# Reading side-chain swaps in a minibinder against a NIPSNAP domain

The target is a NIPSNAP domain-containing protein from Pseudomonadota, and the sequence used here may be a single domain of it. The binding site combines a β-strand, whose backbone is available for pairing, with neighboring helices. It mixes hydrophobic side chains with several arginines.

Target sequence: MILDERTYSIEPAHVGTYLDLYVDEGMAIQVSHLGTLVGWFTQDIGAVNDVVHIWQYDDLADRQRRRAAMEADPAWQAFRAKAAPLVQAMRSRILKPTWFSPLGGTGLRP

Starting minibinder, 73 residues: GYKKMLVAYSKKEGKYYFYDPETKYQYKVLLEEEGVVEVLMRPSTLEEFKEEVSDLEVEEENIPKEFVANIQP

This is the structural model for those sequences.
């Protein structure tokens, strides 16, 4: 099990607009392809125009397969055409749980 | 599969730039190692991209679709 932690930097004063657009037009499409949304957050302190969303996959091959299917979906492409102009930057980090993690941890020290 | 993109490498920054003429998106890849990806991306015209990388050598490359999918929102 792996996590994909995605951070998008949204145009100032447009975080609310982005959230409304995603919930209304993008979220259901994305979940239908990617499967498990762990959480979706706004950044309250620091880079206050950033949003963070975390996805769970079996492995990198599962992530690649699911993302490729999403990228081929015209409905997703239509959403992205509206939403991507609001995104100034993106970061994606692939995480593996530690043995002690409440999420995905085995409980068995390596 | 492959996708044709414009690619430029900045030795000064140690970073790759990509332009997708089909979607009209520009990407600056800050880090790409074994599933760790840091990308700055925005909508861009070809002229805006060429201006951004005006001091770099730009080449057309066939980029694996798996890589392209990894750098998109």
């Amino acid at each position: 099990m792996i996590l994909d932690e995605r951070t998008y930097s949204i145009e100032p004063a447009h975080v609310g607009t982005y959230l409304d657009l995603y919930v209304d037009e993008g979220m259901a499409i994305q979940v239908s392809h990617l499967g498990t949304l762990v959480g979706w957050f706004t950044q309250d302190i620091g880079a206050v125009n950033d949003v963070v969303h975390i996805w769970q996959y079996d492995d990198l091959a599962d992530r690649q397969r699911r993302r490729a299917a999403m990228e081929a979906d015209p409905a997703w492409q239509a959403f992205r055409a509206k939403a991507a102009p609001l995104v100034q930057a993106m970061r994606s980090r692939i995480l593996k749980p530690t043995w002690f993690s409440p999420l995905g941890g085995t409980g068995l020290r390596p | 599969g492959y996708k044709k993109m414009l690619v430029a490498y900045s030795k000064k920054e140690g970073k790759y730039y990509f332009y997708d003429p089909e979607t009209k998106y520009q990407y600056k890849v800050l880090l790409e190692e074994e599933g760790v990806v840091e990308v700055l991306m925005r909508p861009s015209t070809l002229e805006e991209f060429k201006e951004e990388v005006s001091d770099l050598e730009v080449e057309e490359e066939n980029i694996p679709k798996e890589f392209v999918a990894n750098i998109q929102p």

Nothing here is measured: structures and outcomes alike come from a prediction model.

In the starting complex, the binder's fourth strand runs along the target's strand, with backbone hydrogen bonds from binder Val37 to target Ser92 and from binder Val39 to target Met90. The binder's second helix meets target Arg63, Gln64 and Glu71, and its C-terminal tail reaches target Arg6, Tyr8 and Arg67. Each mutant is made from, and compared with, the working design, meaning the best sequence so far.

## The pairing strand and the C-terminal tail

R42K in the fourth strand and I71N in the second helix together have a neutral predicted effect. Binder Arg42 has no stable partner, whereas the lysine rests on target Ala89. Binder position 71 only grazes the target either way. Elsewhere, binder Glu34 gains a salt bridge to target Lys96, and binder Asn70 trades its hydrogen bond to target Arg63 for a backbone bond to Arg67. New contacts need not add up to a better design, and neither swap is kept.

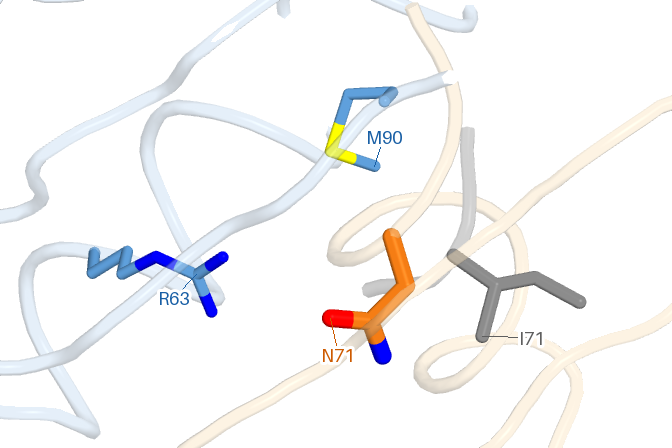
I71N beside target Arg63 and Met90, with the old side chain in gray, the new one in orange and target residues in blue. Here and below, any dashes link polar atoms that lie close in one sampled model; the text counts only contacts that most of the models share.

The L40R mutant is predicted to bind about as well as the working design, which stays in place. The leucine, in the fourth strand, brushes target Ala89 and Met90, while the arginine lies against target Arg91. Bringing positive side chains together may offset any gain in packing.

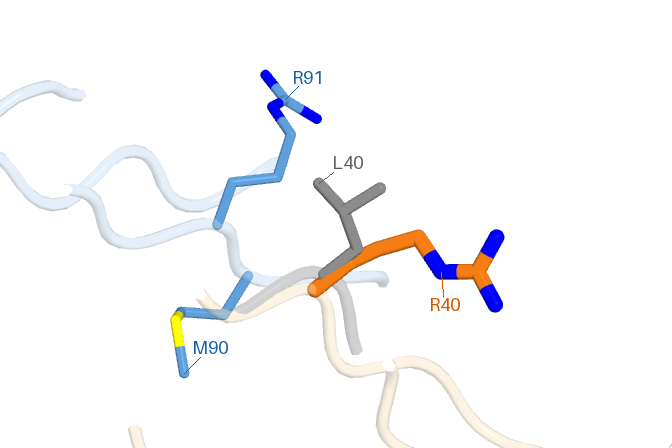
L40R with target Met90 and Arg91, the old binder superimposed on the new pose.

Q72F, in the tail, is disfavored by the calculation. Binder Gln72 makes backbone hydrogen bonds to target Arg6 and Arg67, but with phenylalanine the binder can no longer be placed reliably. Although those bonds use the backbone, the side chain still has to suit its surroundings, and an aromatic ring may fit poorly among charged residues.

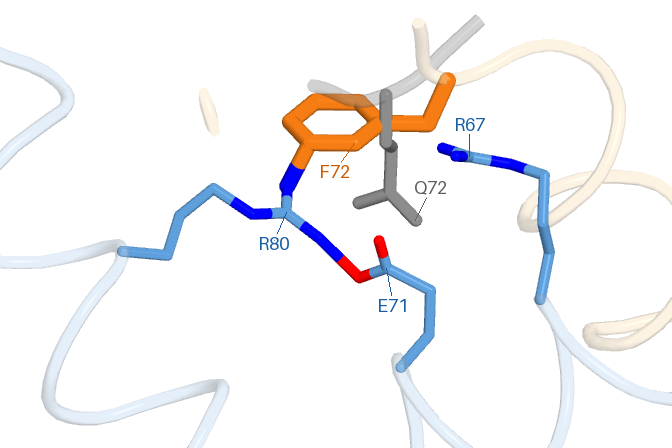
Q72F among target Arg67, Glu71 and Arg80.

When V39F in the strand is combined with N70W in the helix, the modelled interface deteriorates. Binder Val39 both pairs with and packs against target Met90, and binder Asn70 hydrogen-bonds to target Arg63. The mutant has no trustworthy docked position. Crowding by the larger rings is plausible, but either swap could be responsible.

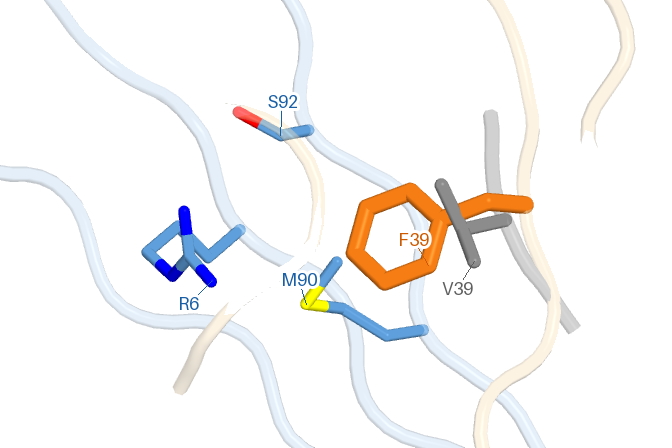
V39F with target Arg6, Met90 and Ser92, the mutant superimposed on the earlier design's pose.

The mutant carrying V39L and Q72F is predicted to bind worse. Its placement is too uncertain to show what becomes of the strand's pairing with target Met90 or the tail's bonds to target Arg6 and Arg67. Since Q72F is unfavorable alone, this says little about leucine at binder position 39.

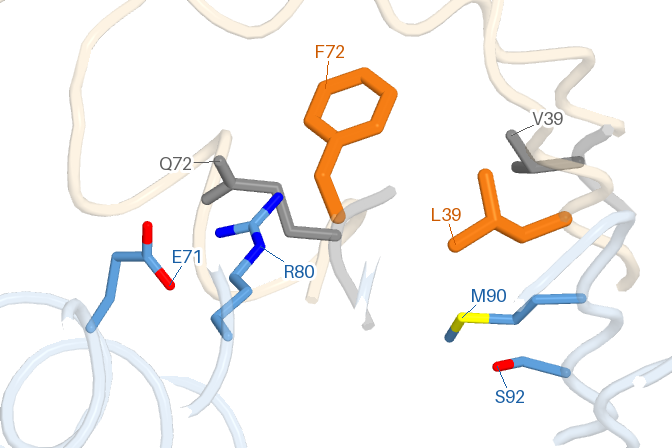
Q72F and V39L with target Glu71, Arg80, Met90 and Ser92.

## Around target Ala84, Val87 and Met90

Y25F, in the binder's third strand, leaves predicted binding essentially unchanged. The tyrosine rests against target Ala84, while the phenylalanine makes only glancing contact with target Val87. The hydroxyl seems to contribute little, and the working design keeps its tyrosine.

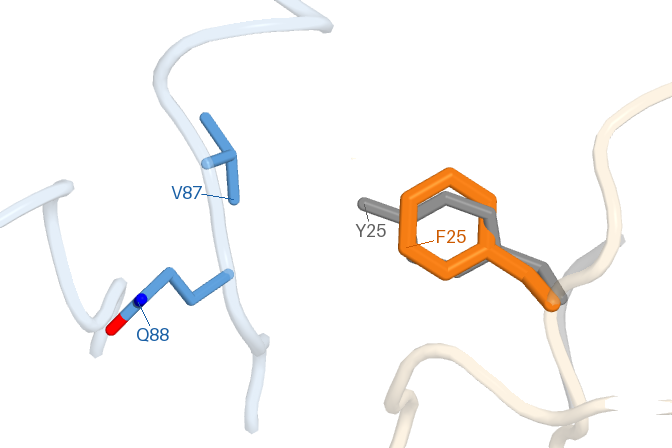
Y25F near target Val87 and Gln88, the old binder superimposed on the new pose.

The calculation is indifferent to V36T with M41A, both in the fourth strand. Binder position 36 stays in light contact with target Ile94. Binder Met41 packs against target Val87 and Met90, whereas the alanine keeps only Met90 and forms a backbone hydrogen bond with it. That pairing belongs to binder Val39 in the working design, so the strand appears able to slide by two residues. Neither swap is carried forward.

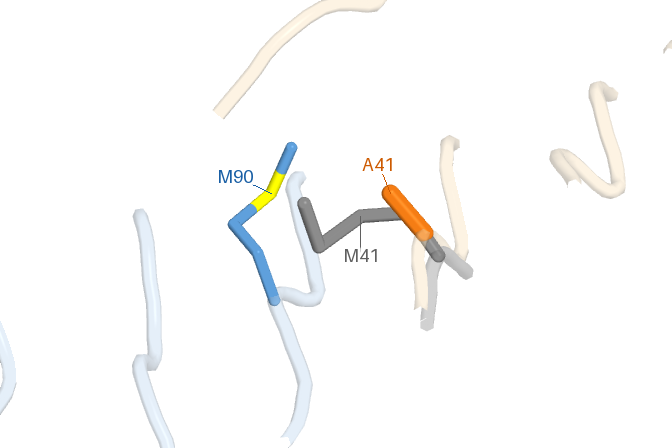
M41A with target Met90, the old binder superimposed on the new pose.

For M41E, the predicted effect is negative. The methionine's packing against target Val87 and Met90 gives way to a complex with no dependable arrangement. A likely reason is that glutamate would have to shed water to enter this hydrophobic patch, whose side chains cannot compensate its charge.

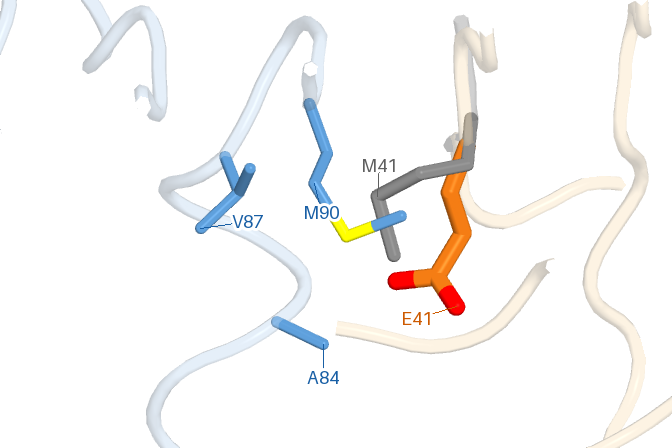
M41E with target Ala84, Val87 and Met90, the mutant superimposed on the earlier design's pose.

## The second helix, the tail and the adjoining strand

E38L and Q72M together are disfavored by the calculation. In the working design, binder Glu38 lies against target Arg91 and binder Gln72 bonds to target Arg6 and Arg67. The mutant cannot be positioned with confidence. Both swaps put a hydrophobic side chain beside arginines, which may be the difficulty, though their effects cannot be separated.

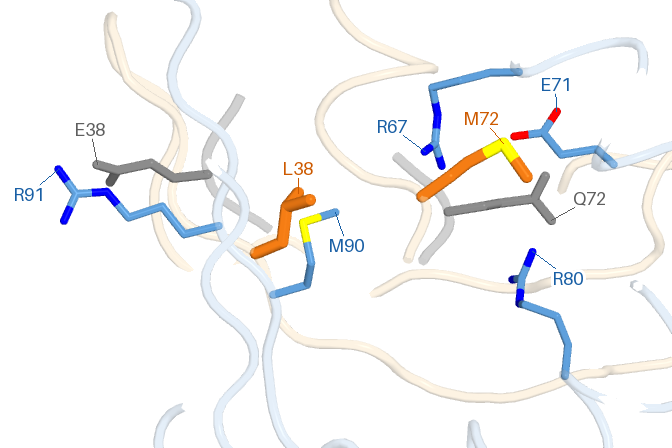
Q72M and E38L with target Arg67, Glu71, Arg80, Met90 and Arg91.

With E66D, in the second helix, the modelled interface holds steady. Glutamate and aspartate both sit against target Gln64, so this contact appears to tolerate a shorter side chain of the same charge. The swap is not kept.

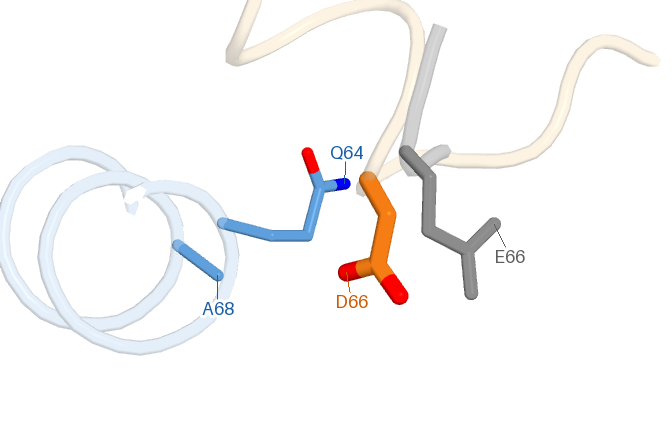
E66D beside target Gln64 and Ala68.

Pairing R42W with Q72D makes no appreciable difference to predicted binding. The tryptophan settles on target Ala89, where the arginine has no lasting contact. The aspartate retains the backbone bond to target Arg67, loses the one to Arg6, and forms a salt bridge with target Arg80 while approaching the negative target Glu71. Attraction and repulsion may roughly cancel. Set beside the phenylalanine and methionine mutants, this suggests that binder position 72 prefers a polar residue. The starting sequence remains the working design.

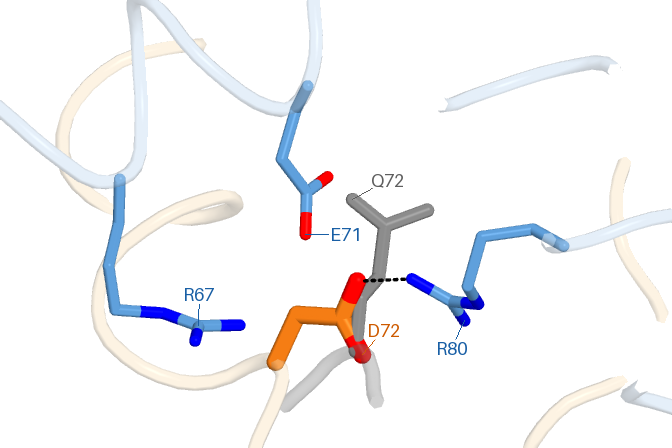
Q72D among target Arg67, Glu71 and Arg80.

The mutant carrying N70Q and P73L is predicted to bind far better. Like the asparagine it replaces, binder Gln70 hydrogen-bonds to target Arg63. It adds a backbone bond to that residue, and also packs against target Gln64 and bonds to its backbone. At the end of the tail, proline packs only against target Tyr8, whereas leucine also reaches target Arg80, Ala84, Val87 and Met90, keeping the backbone bond to Arg67.

The leucine probably fills a largely hydrophobic pocket that proline's compact ring cannot, while glutamine's extra methylene extends the reach of its amide. Neither is tested alone, so the credit belongs to the pair. This mutant becomes the working design.

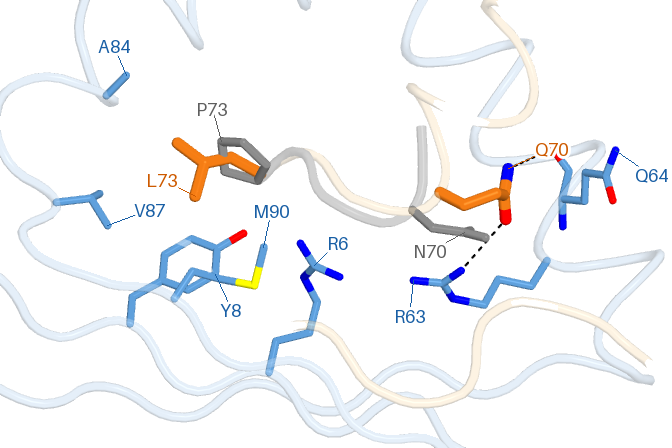
P73L and N70Q with target Arg6, Tyr8, Arg63, Gln64, Ala84, Val87 and Met90.

Adding E34K, in a binder loop, and M41Q has a neutral predicted effect. Binder Glu34 only skims target Leu60, and the lysine comes close to the similarly charged target Lys96. In the new working design, binder Met41 already pairs with and packs against target Met90, and glutamine does the same. An uncharged polar side chain thus seems acceptable there. Binder Gln72 gains contact with target Glu71 as binder Leu73 loses target Arg80, and neither swap is retained.

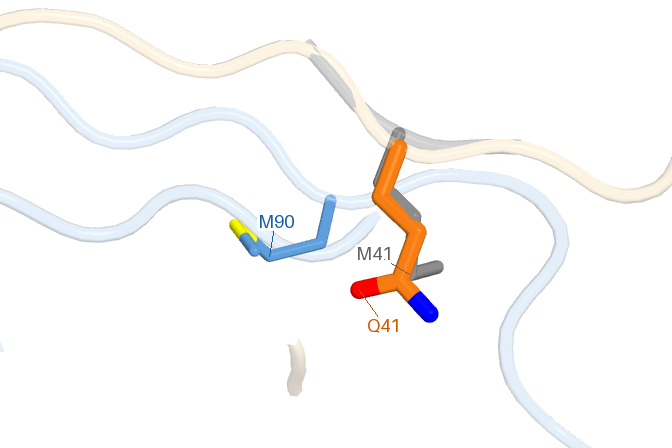
M41Q beside target Met90.

Q70E is strongly disfavored by the calculation. The glutamate forms a salt bridge with target Arg63, but this replaces the glutamine's hydrogen bonds to target Arg63 and Gln64 and its packing against the latter. An amide can donate a hydrogen bond to a backbone carbonyl and a carboxylate cannot, which may explain part of the loss. A nearby arginine does not guarantee that an acidic residue will help.

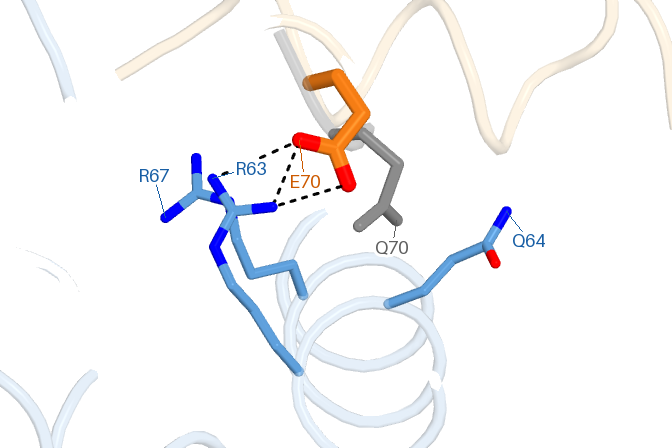
Q70E with target Arg63, Gln64 and Arg67.

## The ends of the pairing strand, and the tail

With M41W, the modelled interface improves greatly. The tryptophan keeps the methionine's backbone pairing and packing with target Met90 and extends over target Val87 and Ala89. Its broad, rigid ring plausibly covers this hydrophobic surface more fully than a slender chain can.

Some contacts are given up: binder Gln70 loses its side-chain hydrogen bonds to target Arg63 and Gln64, and binder Leu73 loses its backbone bond to target Arg67. Those bonds therefore look dispensable here, so the cost of Q70E may owe something to the charge itself. Trp41 joins Gln70 and Leu73 in the working design.

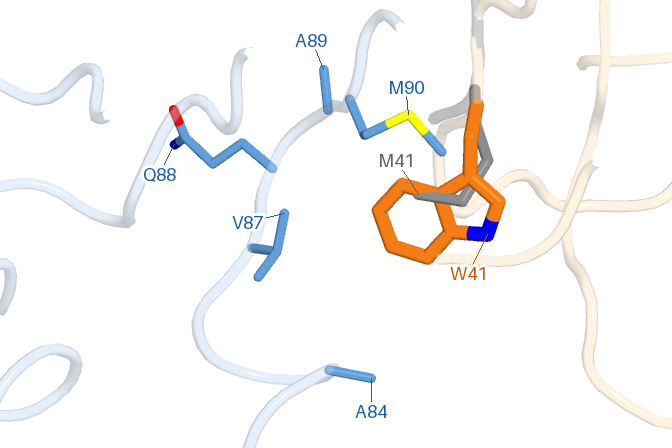
M41W with target Ala84, Val87, Gln88, Ala89 and Met90.

The W41L mutant is predicted to bind worse. Leucine preserves the pairing and packing with target Met90 but no longer covers target Val87 and Ala89, and binder Leu73 also loses target Val87. The tail regains its backbone bond from Leu73 to target Arg67 without making up the difference. Hydrophobicity alone seems insufficient to match the breadth of tryptophan.

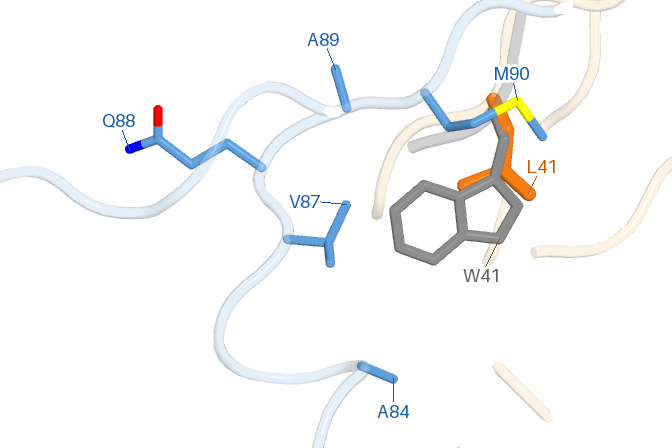
W41L with target Ala84, Val87, Gln88, Ala89 and Met90.

At the other end of the strand, V36K has a strongly negative predicted effect. The valine touches target Leu60 and Ile94 only lightly, yet with lysine no reliable complex emerges. Such faint contacts do not explain so large a loss. Since threonine is tolerated in an earlier mutant, lysine's length or charge may be at fault.

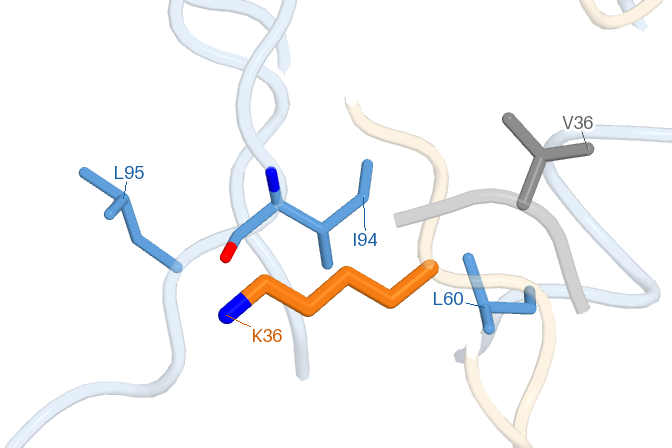
V36K with target Leu60, Ile94 and Leu95, the mutant superimposed on the earlier design's pose.

When R42K is combined with Q72F, the modelled interface deteriorates sharply. In the working design, binder Arg42 rests on target Ala89, while binder Gln72 bonds through its backbone to target Arg6 and Arg67 and lies against Glu71. The mutant's position on the target is unresolved. Q72F is the likelier cause, because it is unfavorable alone and R42K appears earlier in a neutral mutant.

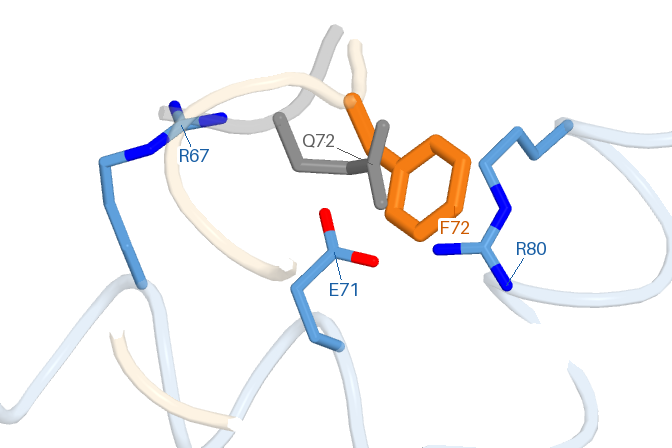
Q72F with target Arg67, Glu71 and Arg80.

## The interface as a whole

The best design carries M41W, N70Q and P73L. It is predicted to bind far better than the starting minibinder, and its interface is modelled with confidence.

Final sequence: GYKKMLVAYSKKEGKYYFYDPETKYQYKVLLEEEGVVEVLWRPSTLEEFKEEVSDLEVEEENIPKEFVAQIQL

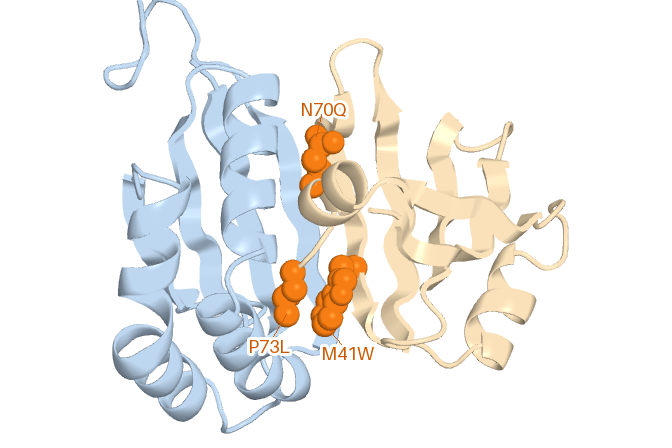
The whole final complex, with the target in pale blue, the binder in pale orange and the side chains that differ from the start as orange spheres.

For this target, the predictions favor a paired strand backed by hydrophobic packing. Binder Val37, Val39 and Trp41 make backbone hydrogen bonds with target Ile94, Ser92 and Met90 respectively, a register shifted by two residues from the start. Binder position 41 does best with a broad aromatic side chain spanning target Val87, Ala89 and Met90.

In the helix and tail, the predictions favor glutamine at binder position 70, an uncharged amide beside target Arg63 and Gln64, together with leucine at binder position 73, set among target Tyr8, Arg80, Ala84, Val87 and Met90. Between them, binder position 72 is best kept polar, with its backbone bonded to target Arg6 and Arg67.

The calculation disfavors glutamate at binder positions 41 and 70, lysine at 36 and phenylalanine at 72. Methionine at 72, leucine at 38, tryptophan at 70 and larger residues at 39 also call for caution, although they appear only in double mutants. The swaps tried at binder positions 25, 34, 40, 42, 66 and 71 bring no predicted gain.